The target is an archaeal peptidyl-tRNA hydrolase.

Target sequence: MQQETEKSYKQCIVIRADLKLTKGKAAVQAAHASILSYELAPIEDRERWKQQGQKKVVLKVYSLEELKKLRDAAEKLGLPCAIVEDAGLTEVPPGTVTALGIGPASAEEIDKVTGHLKLL

Starting nanobody binder, numbered sequentially along the chain: QVQLQESGGGLVQAGGSLRLSCTTSGFTSRTKIMSWFRQAPGEEREFVGAIYLRRGVTDYADSVKGRFTISRDNAKNTFYLQMNSLKTEDTAVYYCAALALVSSGGWGLEYYWGQGTQVTVSS

Predicted starting complex, target first:
Amino acid sequence: MQQETEKSYKQCIVIRADLKLTKGKAAVQAAHASILSYELAPIEDRERWKQQGQKKVVLKVYSLEELKKLRDAAEKLGLPCAIVEDAGLTEVPPGTVTALGIGPASAEEIDKVTGHLKLL
Amino acid sequence: QVQLQESGGGLVQAGGSLRLSCTTSGFTSRTKIMSWFRQAPGEEREFVGAIYLRRGVTDYADSVKGRFTISRDNAKNTFYLQMNSLKTEDTAVYYCAALALVSSGGWGLEYYWGQGTQVTVSS
């Protein structure tokens, strides 16, 4: 185990709280976001994250514009990220952007994007 | 529309080297990863390596680490697979592929595939 890898790995999931999804539907959107961003992460980062216990943090924003700004910031830093649109299985119209997944990646890098956000 | 075309395959003796090219078009900000895969007759397609387009990070399958290298030339919209110290078990059709977020919303990832190029390593 390398000393420089003592930093933790995590995945952040950002939910649109302004949509007022039920708890179950928000959980499903978080699950979609988690899988999508995972598949975009380099293999070594995925394995490190899994070995550390797959830490996930679910955060909230209150508008599409805030969520897109986070997506753009993550992309500029080269972090794996993906938005989720609802397929018509929630209370919102089909195509509504509901969530954003970021990571897995080092917590330090992810915090540069999401460290100011509140927990859902 | 994402398109990929491989070239550079051929016959090479074990221990030799070969460089494959993947010429691309239609990449967008949704295109995230360019990968190489290979498939020997009667076997499932096998991951060889990938380059993560934003940072340029590369990953390789254990079977090729240290022997194969992925690089890119943005001016030519081309990715390369440099294959050194080739072994007979490297014989396969090699494919380049791009992984992108689906463009019309929803959730999902989509691979776009080239047609493949044959690499044959003789002893």
């Amino acid at each position: 185990m390398q000393q420089e890898t003592e930093k933790s790995y995590k995945q952040c999931i950002v939910i649109r709280a302004d949509l007022k999804l039920t708890k179950g539907k928000a959980a499903v959107q978080a699950a979609h976001a988690s899988i999508l961003s995972y598949e975009l992460a380099p293999i070594e980062d995925r394995e490190r994250w899994k070995q550390q216990g797959q830490k996930k943090v679910v955060l909230k924003v209150y508008s599409l514009e805030e969520l897109k700004k986070l997506r753009d910031a993550a992309e500029k830093l080269g972090l794996p990220c993906a938005i989720v649109e609802d397929a018509g299985l929630t209370e919102v119209p089909p195509g509504t952007v509901t969530a954003l997944g970021i990571g897995p990646a080092s917590a330090e890098e992810i915090d540069k994007v999401t460290g100011h956000l509140k927990l859902l | 529309q994402v398109q990929l075309q491989e070239s550079g395959g051929g016959l090479v003796q074990a221990g030799g080297s070969l460089r494959l090219s993947c010429t691309t078009s239609g990449f967008t900000s949704r295109t995230k990863i360019m990968s190489w895969f290979r498939q020997a007759p009667g076997e499932e397609r096998e991951f060889v390596g990938a380059i993560y387009l934003r940072r340029g990070v590369t990953d390789y399958a254990d079977s090729v680490k240290g022997r194969f290298t992925i690089s890119r030339d943005n001016a030519k919209n081309t990715f390369y697979l440099q294959m050194n110290s080739l072994k007979t078990e490297d014989t396969a059709v090699y494919y380049c592929a791009a992984l992108a977020l689906v463009s019309s919303g929803g959730w999902g990832l989509e691979y776009y595939w080239g047609q493949g190029t044959q690499v044959t390593v003789s002893s």

All structures and binding effects described here, however plausible, are computed rather than measured.

Step 1 introduces R54S and V57I into the binder's CDR2 loop. Arg54 lies against target Glu75 and Gly78 and hydrogen-bonds to the Glu75 backbone, while Val57 touches target Pro42. The pair is predicted to be harmless but no improvement, and the starting design remains the baseline. Ile57 keeps the proline contact and Ser54 only grazes Gly78, suggesting that the long arginine is dispensable.

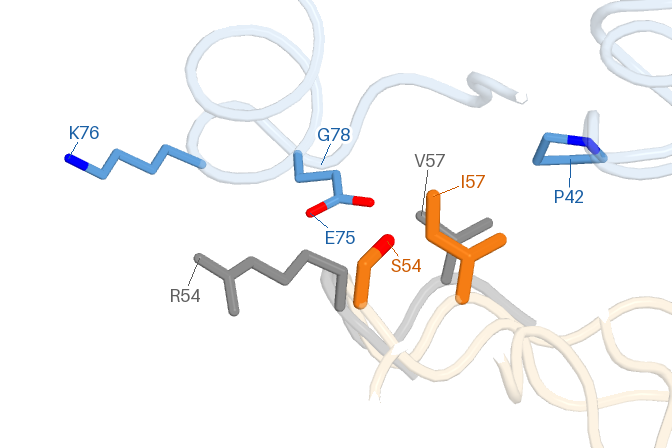
R54S and V57I, with old side chains gray, new ones orange, and target Pro42, Glu75 and Gly78 blue. The close-ups each come from a single predicted structure, whose polar contacts are dashed; some don't hold up in repeat predictions, and the text doesn't count them.

Step 2 combines R55N in CDR2 with L99F in CDR3. Arg55 forms a salt bridge with target Glu109 and a hydrogen bond to the target's Leu77 backbone; Leu99 brushes target Glu39 and Leu40. The calculation strongly disfavors this variant. It cannot be placed reliably, perhaps because asparagine lacks arginine's reach and charge.

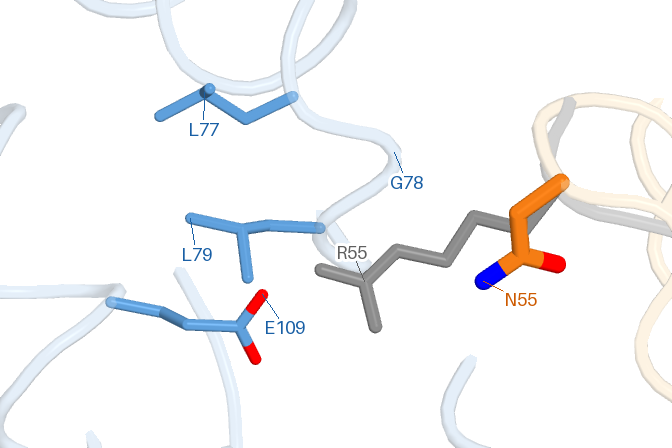
R55N, overlaid on the baseline pose, with target Leu77, Gly78 and Glu109.

In step 3, I33W replaces a CDR1 residue resting on target Leu40, and G108V a CDR3 glycine skimming target Leu36. Together they are predicted to weaken binding greatly. No dependable complex emerges, so crowding by the larger side chains is only a possibility.

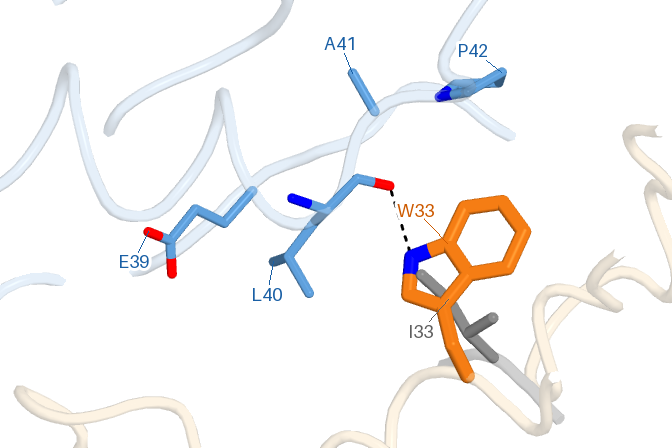
I33W beside target Glu39, Leu40 and Pro42.

Step 4 makes G105W and W107Y in CDR3. Gly105 scarcely meets target Glu85, whereas Trp107 spreads across target His32, Leu36 and Val84 through Ala87. Predicted binding is essentially unchanged, and the baseline stays. Tyr107 covers only Val84, Glu85 and Ala87, but Trp105 reaches target Ala87 and Pro94, so gains may offset losses.

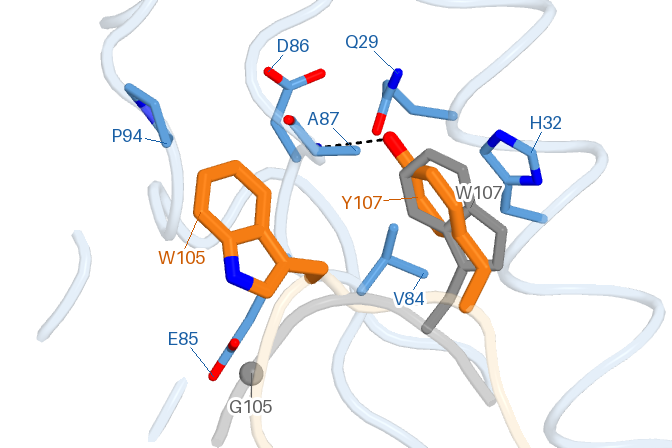
G105W and W107Y with target His32, Val84 through Ala87, and Pro94.

Step 5 tests L99Y and L109T, both in CDR3. Leu109 leans on target Glu39, and Leu99 lies at the fringe of target Glu39 and Leu40. The substitutions are predicted to be harmful. The binder's placement becomes uncertain; either the shorter threonine or the bulkier tyrosine could be responsible.

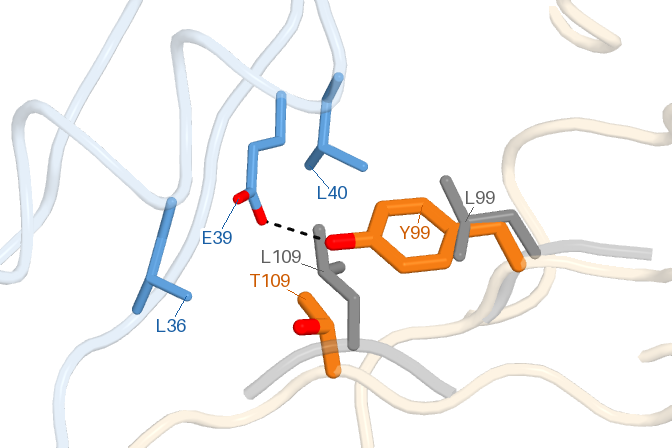
L99Y and L109T near target Leu36, Glu39 and Leu40.

Step 6 pairs Y52R with L99D. Tyr52 in CDR2 covers target Leu40, Ala41 and Pro42, while Leu99 makes only marginal contact. A large loss of binding is predicted, with no trustworthy pose. Arginine may suit that nonpolar patch poorly, and aspartate may be repelled by target Glu39.

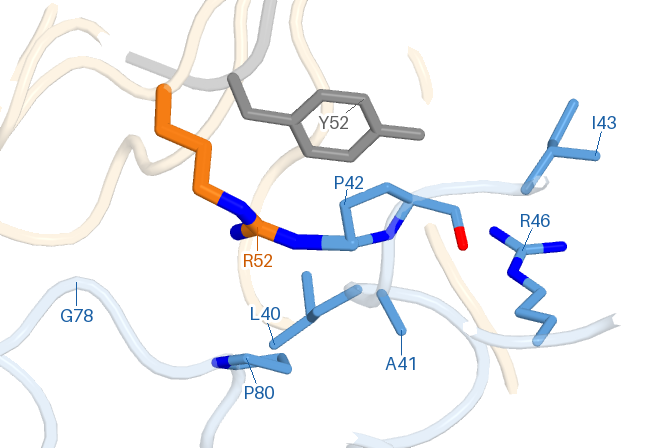
Y52R with target Leu40, Ala41, Pro42 and Arg46.

Step 7 applies R54A, removing the arginine on target Glu75 and Gly78, and W107Y, replacing the tryptophan spanning target His32, Leu36 and Val84 through Ala87. This pair is predicted to strengthen binding and becomes the baseline. Ala54 still touches Gly78. Tyr107 sits against His32 and Val84 and hydrogen-bonds to target Asp86 and the Ala87 backbone. These bonds may explain the gain, although W107Y brings no net benefit alongside G105W, and neither substitution is tested alone.

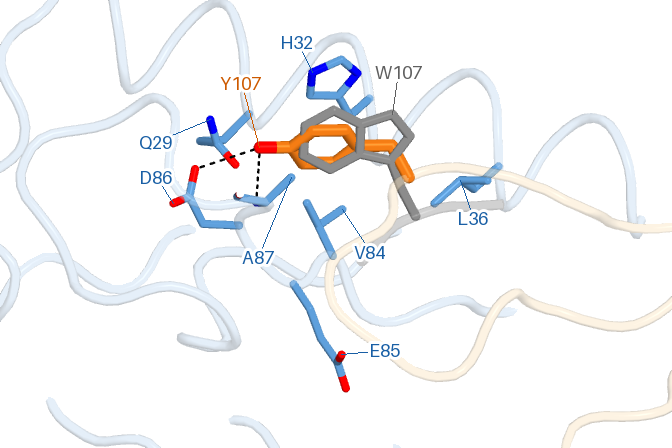
W107Y among target His32, Val84, Asp86 and Ala87.

Step 8 changes CDR2 through Y52I and R55Y. Tyr52 covers target Leu40 through Pro42, and Arg55 now bonds to the target backbone at both Leu77 and Gly78 while pairing with Glu109. The change is predicted to be very harmful. No reliable arrangement is found, plausibly reflecting the loss of the ring at 52, the charge at 55, or both.

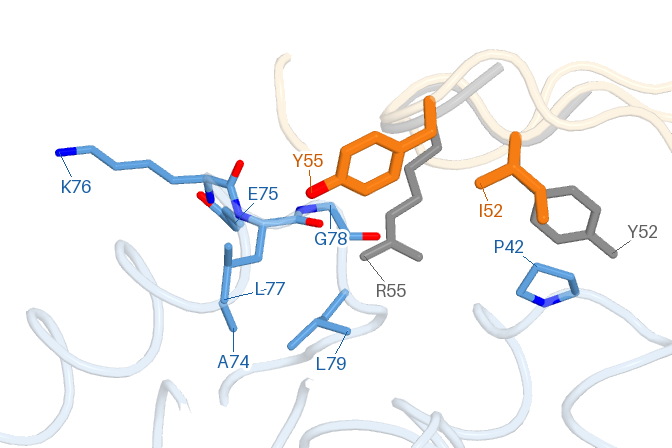
Y52I and R55Y, overlaid on the baseline pose, with target Pro42, Leu77 and Gly78.

In step 9, A54L enlarges the residue touching target Gly78, and L99K replaces a leucine grazing target Glu39. The variant is disfavored by the calculation. Leu54 retains its contact, and Lys99 forms a salt bridge with Glu39 but also approaches target Arg46. That repulsion, with a lost backbone hydrogen bond from binder Gly105 to target Glu85, may outweigh the new pairing.

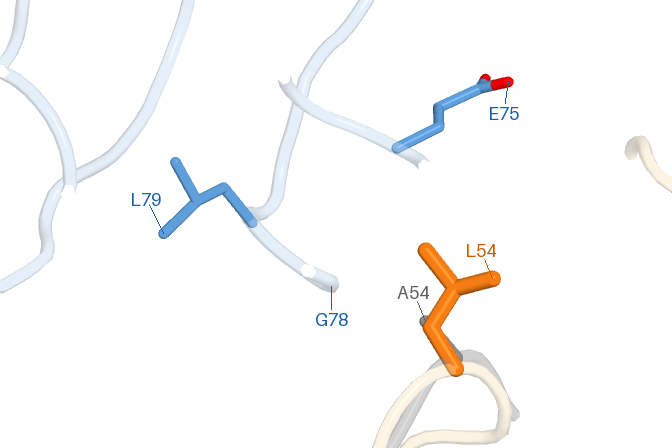
A54L beside target Glu75, Gly78 and Leu79.

Step 10 brings R55Q and G108I. Arg55 engages target Leu77, Gly78 and Glu109, while Gly108 hardly reaches target Leu36. Binding is predicted to weaken sharply. Gln55 turns instead to target Pro42 and the Leu40 backbone, Ile108 finds no lasting partner, and binder Leu101 and Gly105 lose contacts. A neutral hydrogen-bond donor may be unable to replace the arginine, though Ile108 could also disturb CDR3.

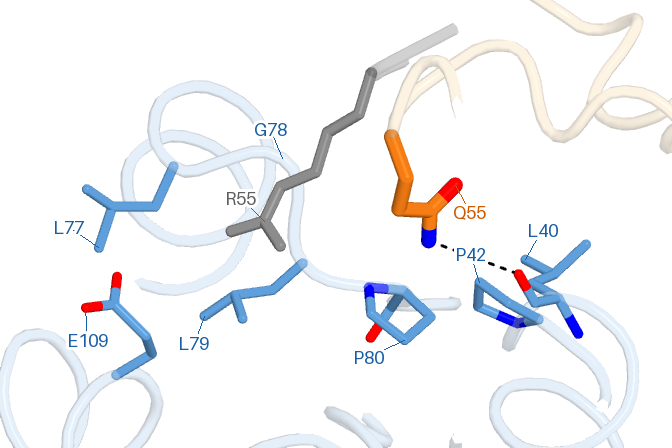
R55Q with target Leu40, Pro42, Gly78 and Glu109.

Step 11 trims two side chains with Y52F and L101V. Tyr52 lies over target Leu40 through Pro42, and Leu101 in CDR3 touches target Leu40 and Ala82. The pair is predicted to weaken binding. Phe52 preserves the ring's contacts, whereas Val101 merely brushes target Leu40 and Cys81. Reduced nonpolar packing is the likelier cause, although the missing hydroxyl may matter too.

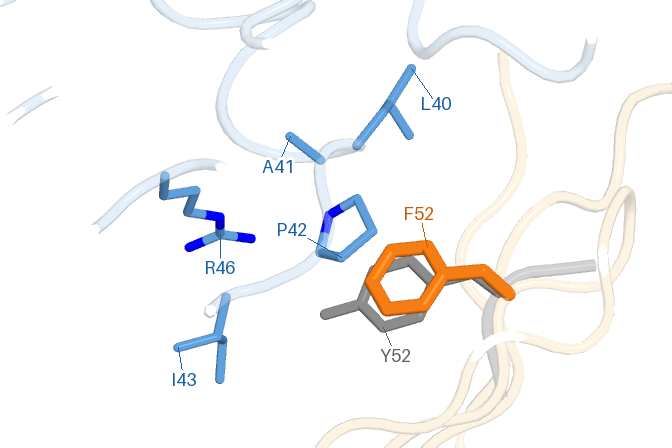
Y52F against target Leu40, Ala41 and Pro42.

Step 12 introduces L101Y and Y107H. Leu101 bridges target Leu40 and Ala82; Tyr107 meets target His32, Val84, Asp86 and Ala87. The result is heavily disfavored by the calculation. Tyr101 trades its packing for a hydrogen bond to the backbone of target Ile83, His107 retains only Ala87, and binder Gly105 loses its bond to target Glu85. The new polar contact seems too little compensation.

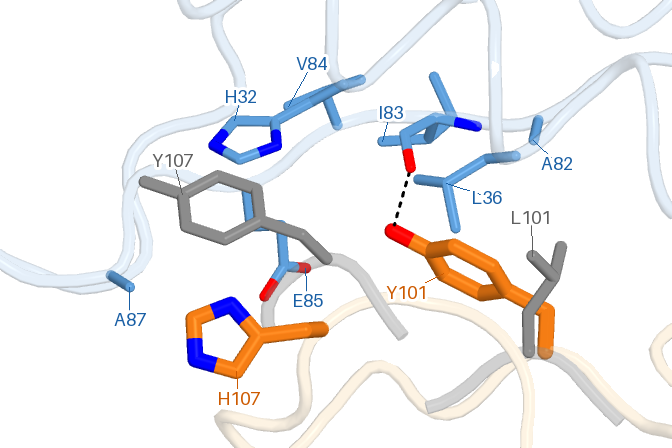
L101Y and Y107H with target His32, Ala82, Ile83 and Ala87.

Step 13 joins D59I to G108V. Asp59 in CDR2 touches target Ile43 and hydrogen-bonds to its backbone, while Gly108 skims target Leu36. These substitutions are predicted to be highly harmful, leaving the pose unresolved. An isoleucine side chain cannot supply that hydrogen bond, but G108V, also present in step 3, may share the blame.

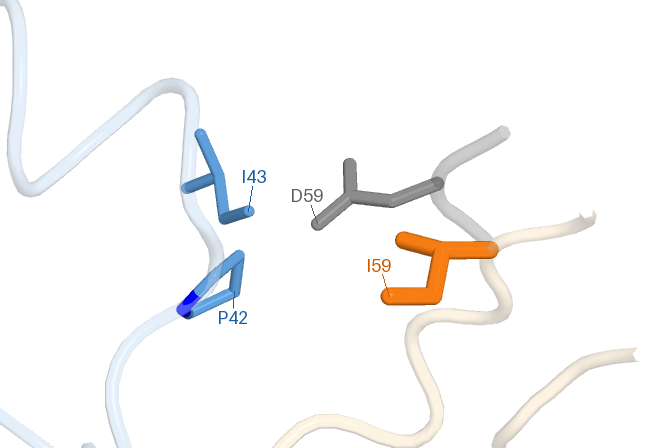
D59I beside target Pro42 and Ile43.

In step 14, G105N and G106N replace adjacent CDR3 glycines. Gly105 makes a backbone hydrogen bond to target Glu85, which Gly106 touches lightly. The pair is predicted to be helpful and enters the baseline. Asn106 rests on target Ala87, while Asn105 has no persistent target contact. The contacts alone do not explain the gain.

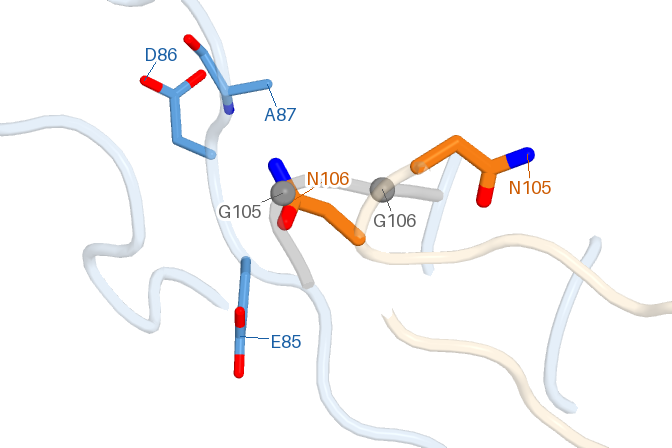
G105N and G106N near target Glu85, Asp86 and Ala87.

Step 15 makes V102P and G108F in CDR3. Val102 has no stable partner on the target, and Gly108 grazes target Leu36. The calculation favors this variant, and both substitutions are carried forward. Pro102 and Phe108 only brush Leu36, but binder Asn105 now meets target Ala87, and binder Tyr107 gains packing against target Val84 and a hydrogen bond to the Glu85 backbone. The benefit may be indirect, with a stiffer loop positioning its neighbors better.

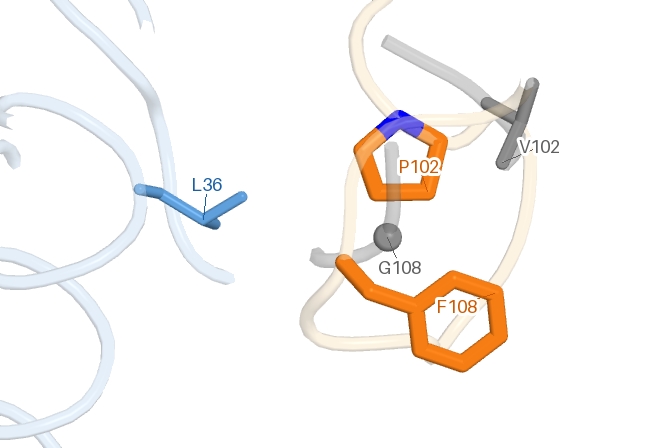
V102P and G108F with target Leu36.

Step 16 tests I33L and R55K. Ile33 rests on target Leu40, and Arg55 links the target's Leu77 and Gly78 backbone with Glu109. Much weaker binding is predicted, and no credible pose results. Lysine keeps the charge but lacks arginine's branched array of hydrogen-bond donors, which may be needed here; the altered shape at 33 could also contribute.

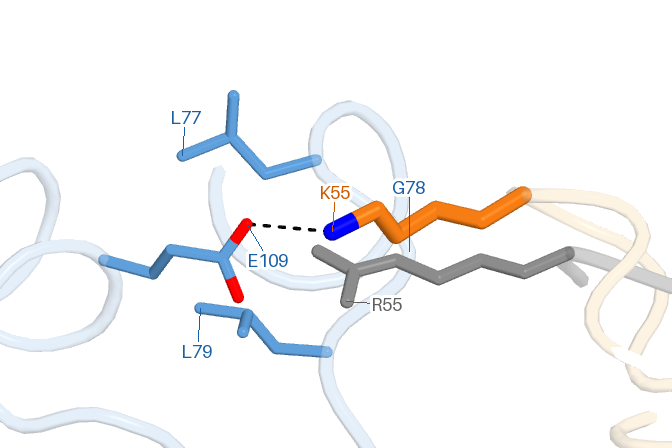
R55K with target Leu77, Gly78 and Glu109.

The best design carries R54A, V102P, G105N, G106N, W107Y and G108F, and is strongly favored over the start by the calculation.

Its sequence is: QVQLQESGGGLVQAGGSLRLSCTTSGFTSRTKIMSWFRQAPGEEREFVGAIYLARGVTDYADSVKGRFTISRDNAKNTFYLQMNSLKTEDTAVYYCAALALPSSNNYFLEYYWGQGTQVTVSS

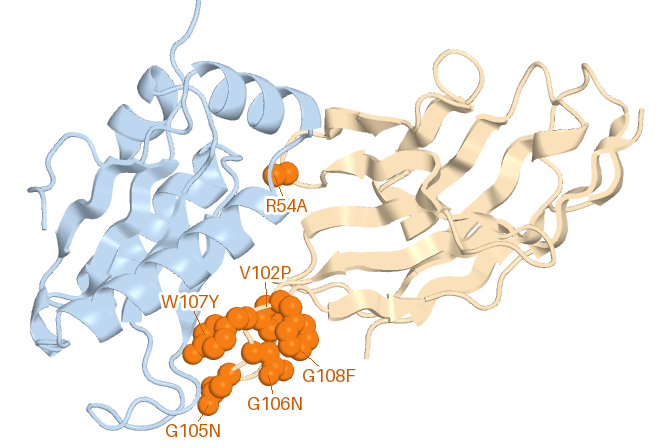
The final complex, with the target pale blue, the binder pale orange and the substituted side chains as orange spheres.

Against this target, the predictions favor a binder that keeps its polar anchors: Arg55 for target Glu109 and the Leu77 and Gly78 backbone, and Asp59 for the target's Ile43 backbone. They also favor nonpolar cover around target Leu40, supplied by binder Ile33, an aromatic ring at 52, and leucines at 101 and 109. Binder Lys32 pairs with target Glu75, although its importance is untested. A small residue suffices at binder position 54. In CDR3, the preferred combination is Tyr107, which both packs and hydrogen-bonds along target Val84 through Ala87, within a loop containing Pro102 and fewer glycines.

The calculation disfavors every variant that replaces binder Arg55, even with lysine, and every variant altering positions 33, 52, 59, 99, 101 or 109. Valine and isoleucine at 108 likewise appear only in disfavored designs, whereas phenylalanine is accommodated. Because all substitutions are made in pairs, these preferences for individual positions remain inferences.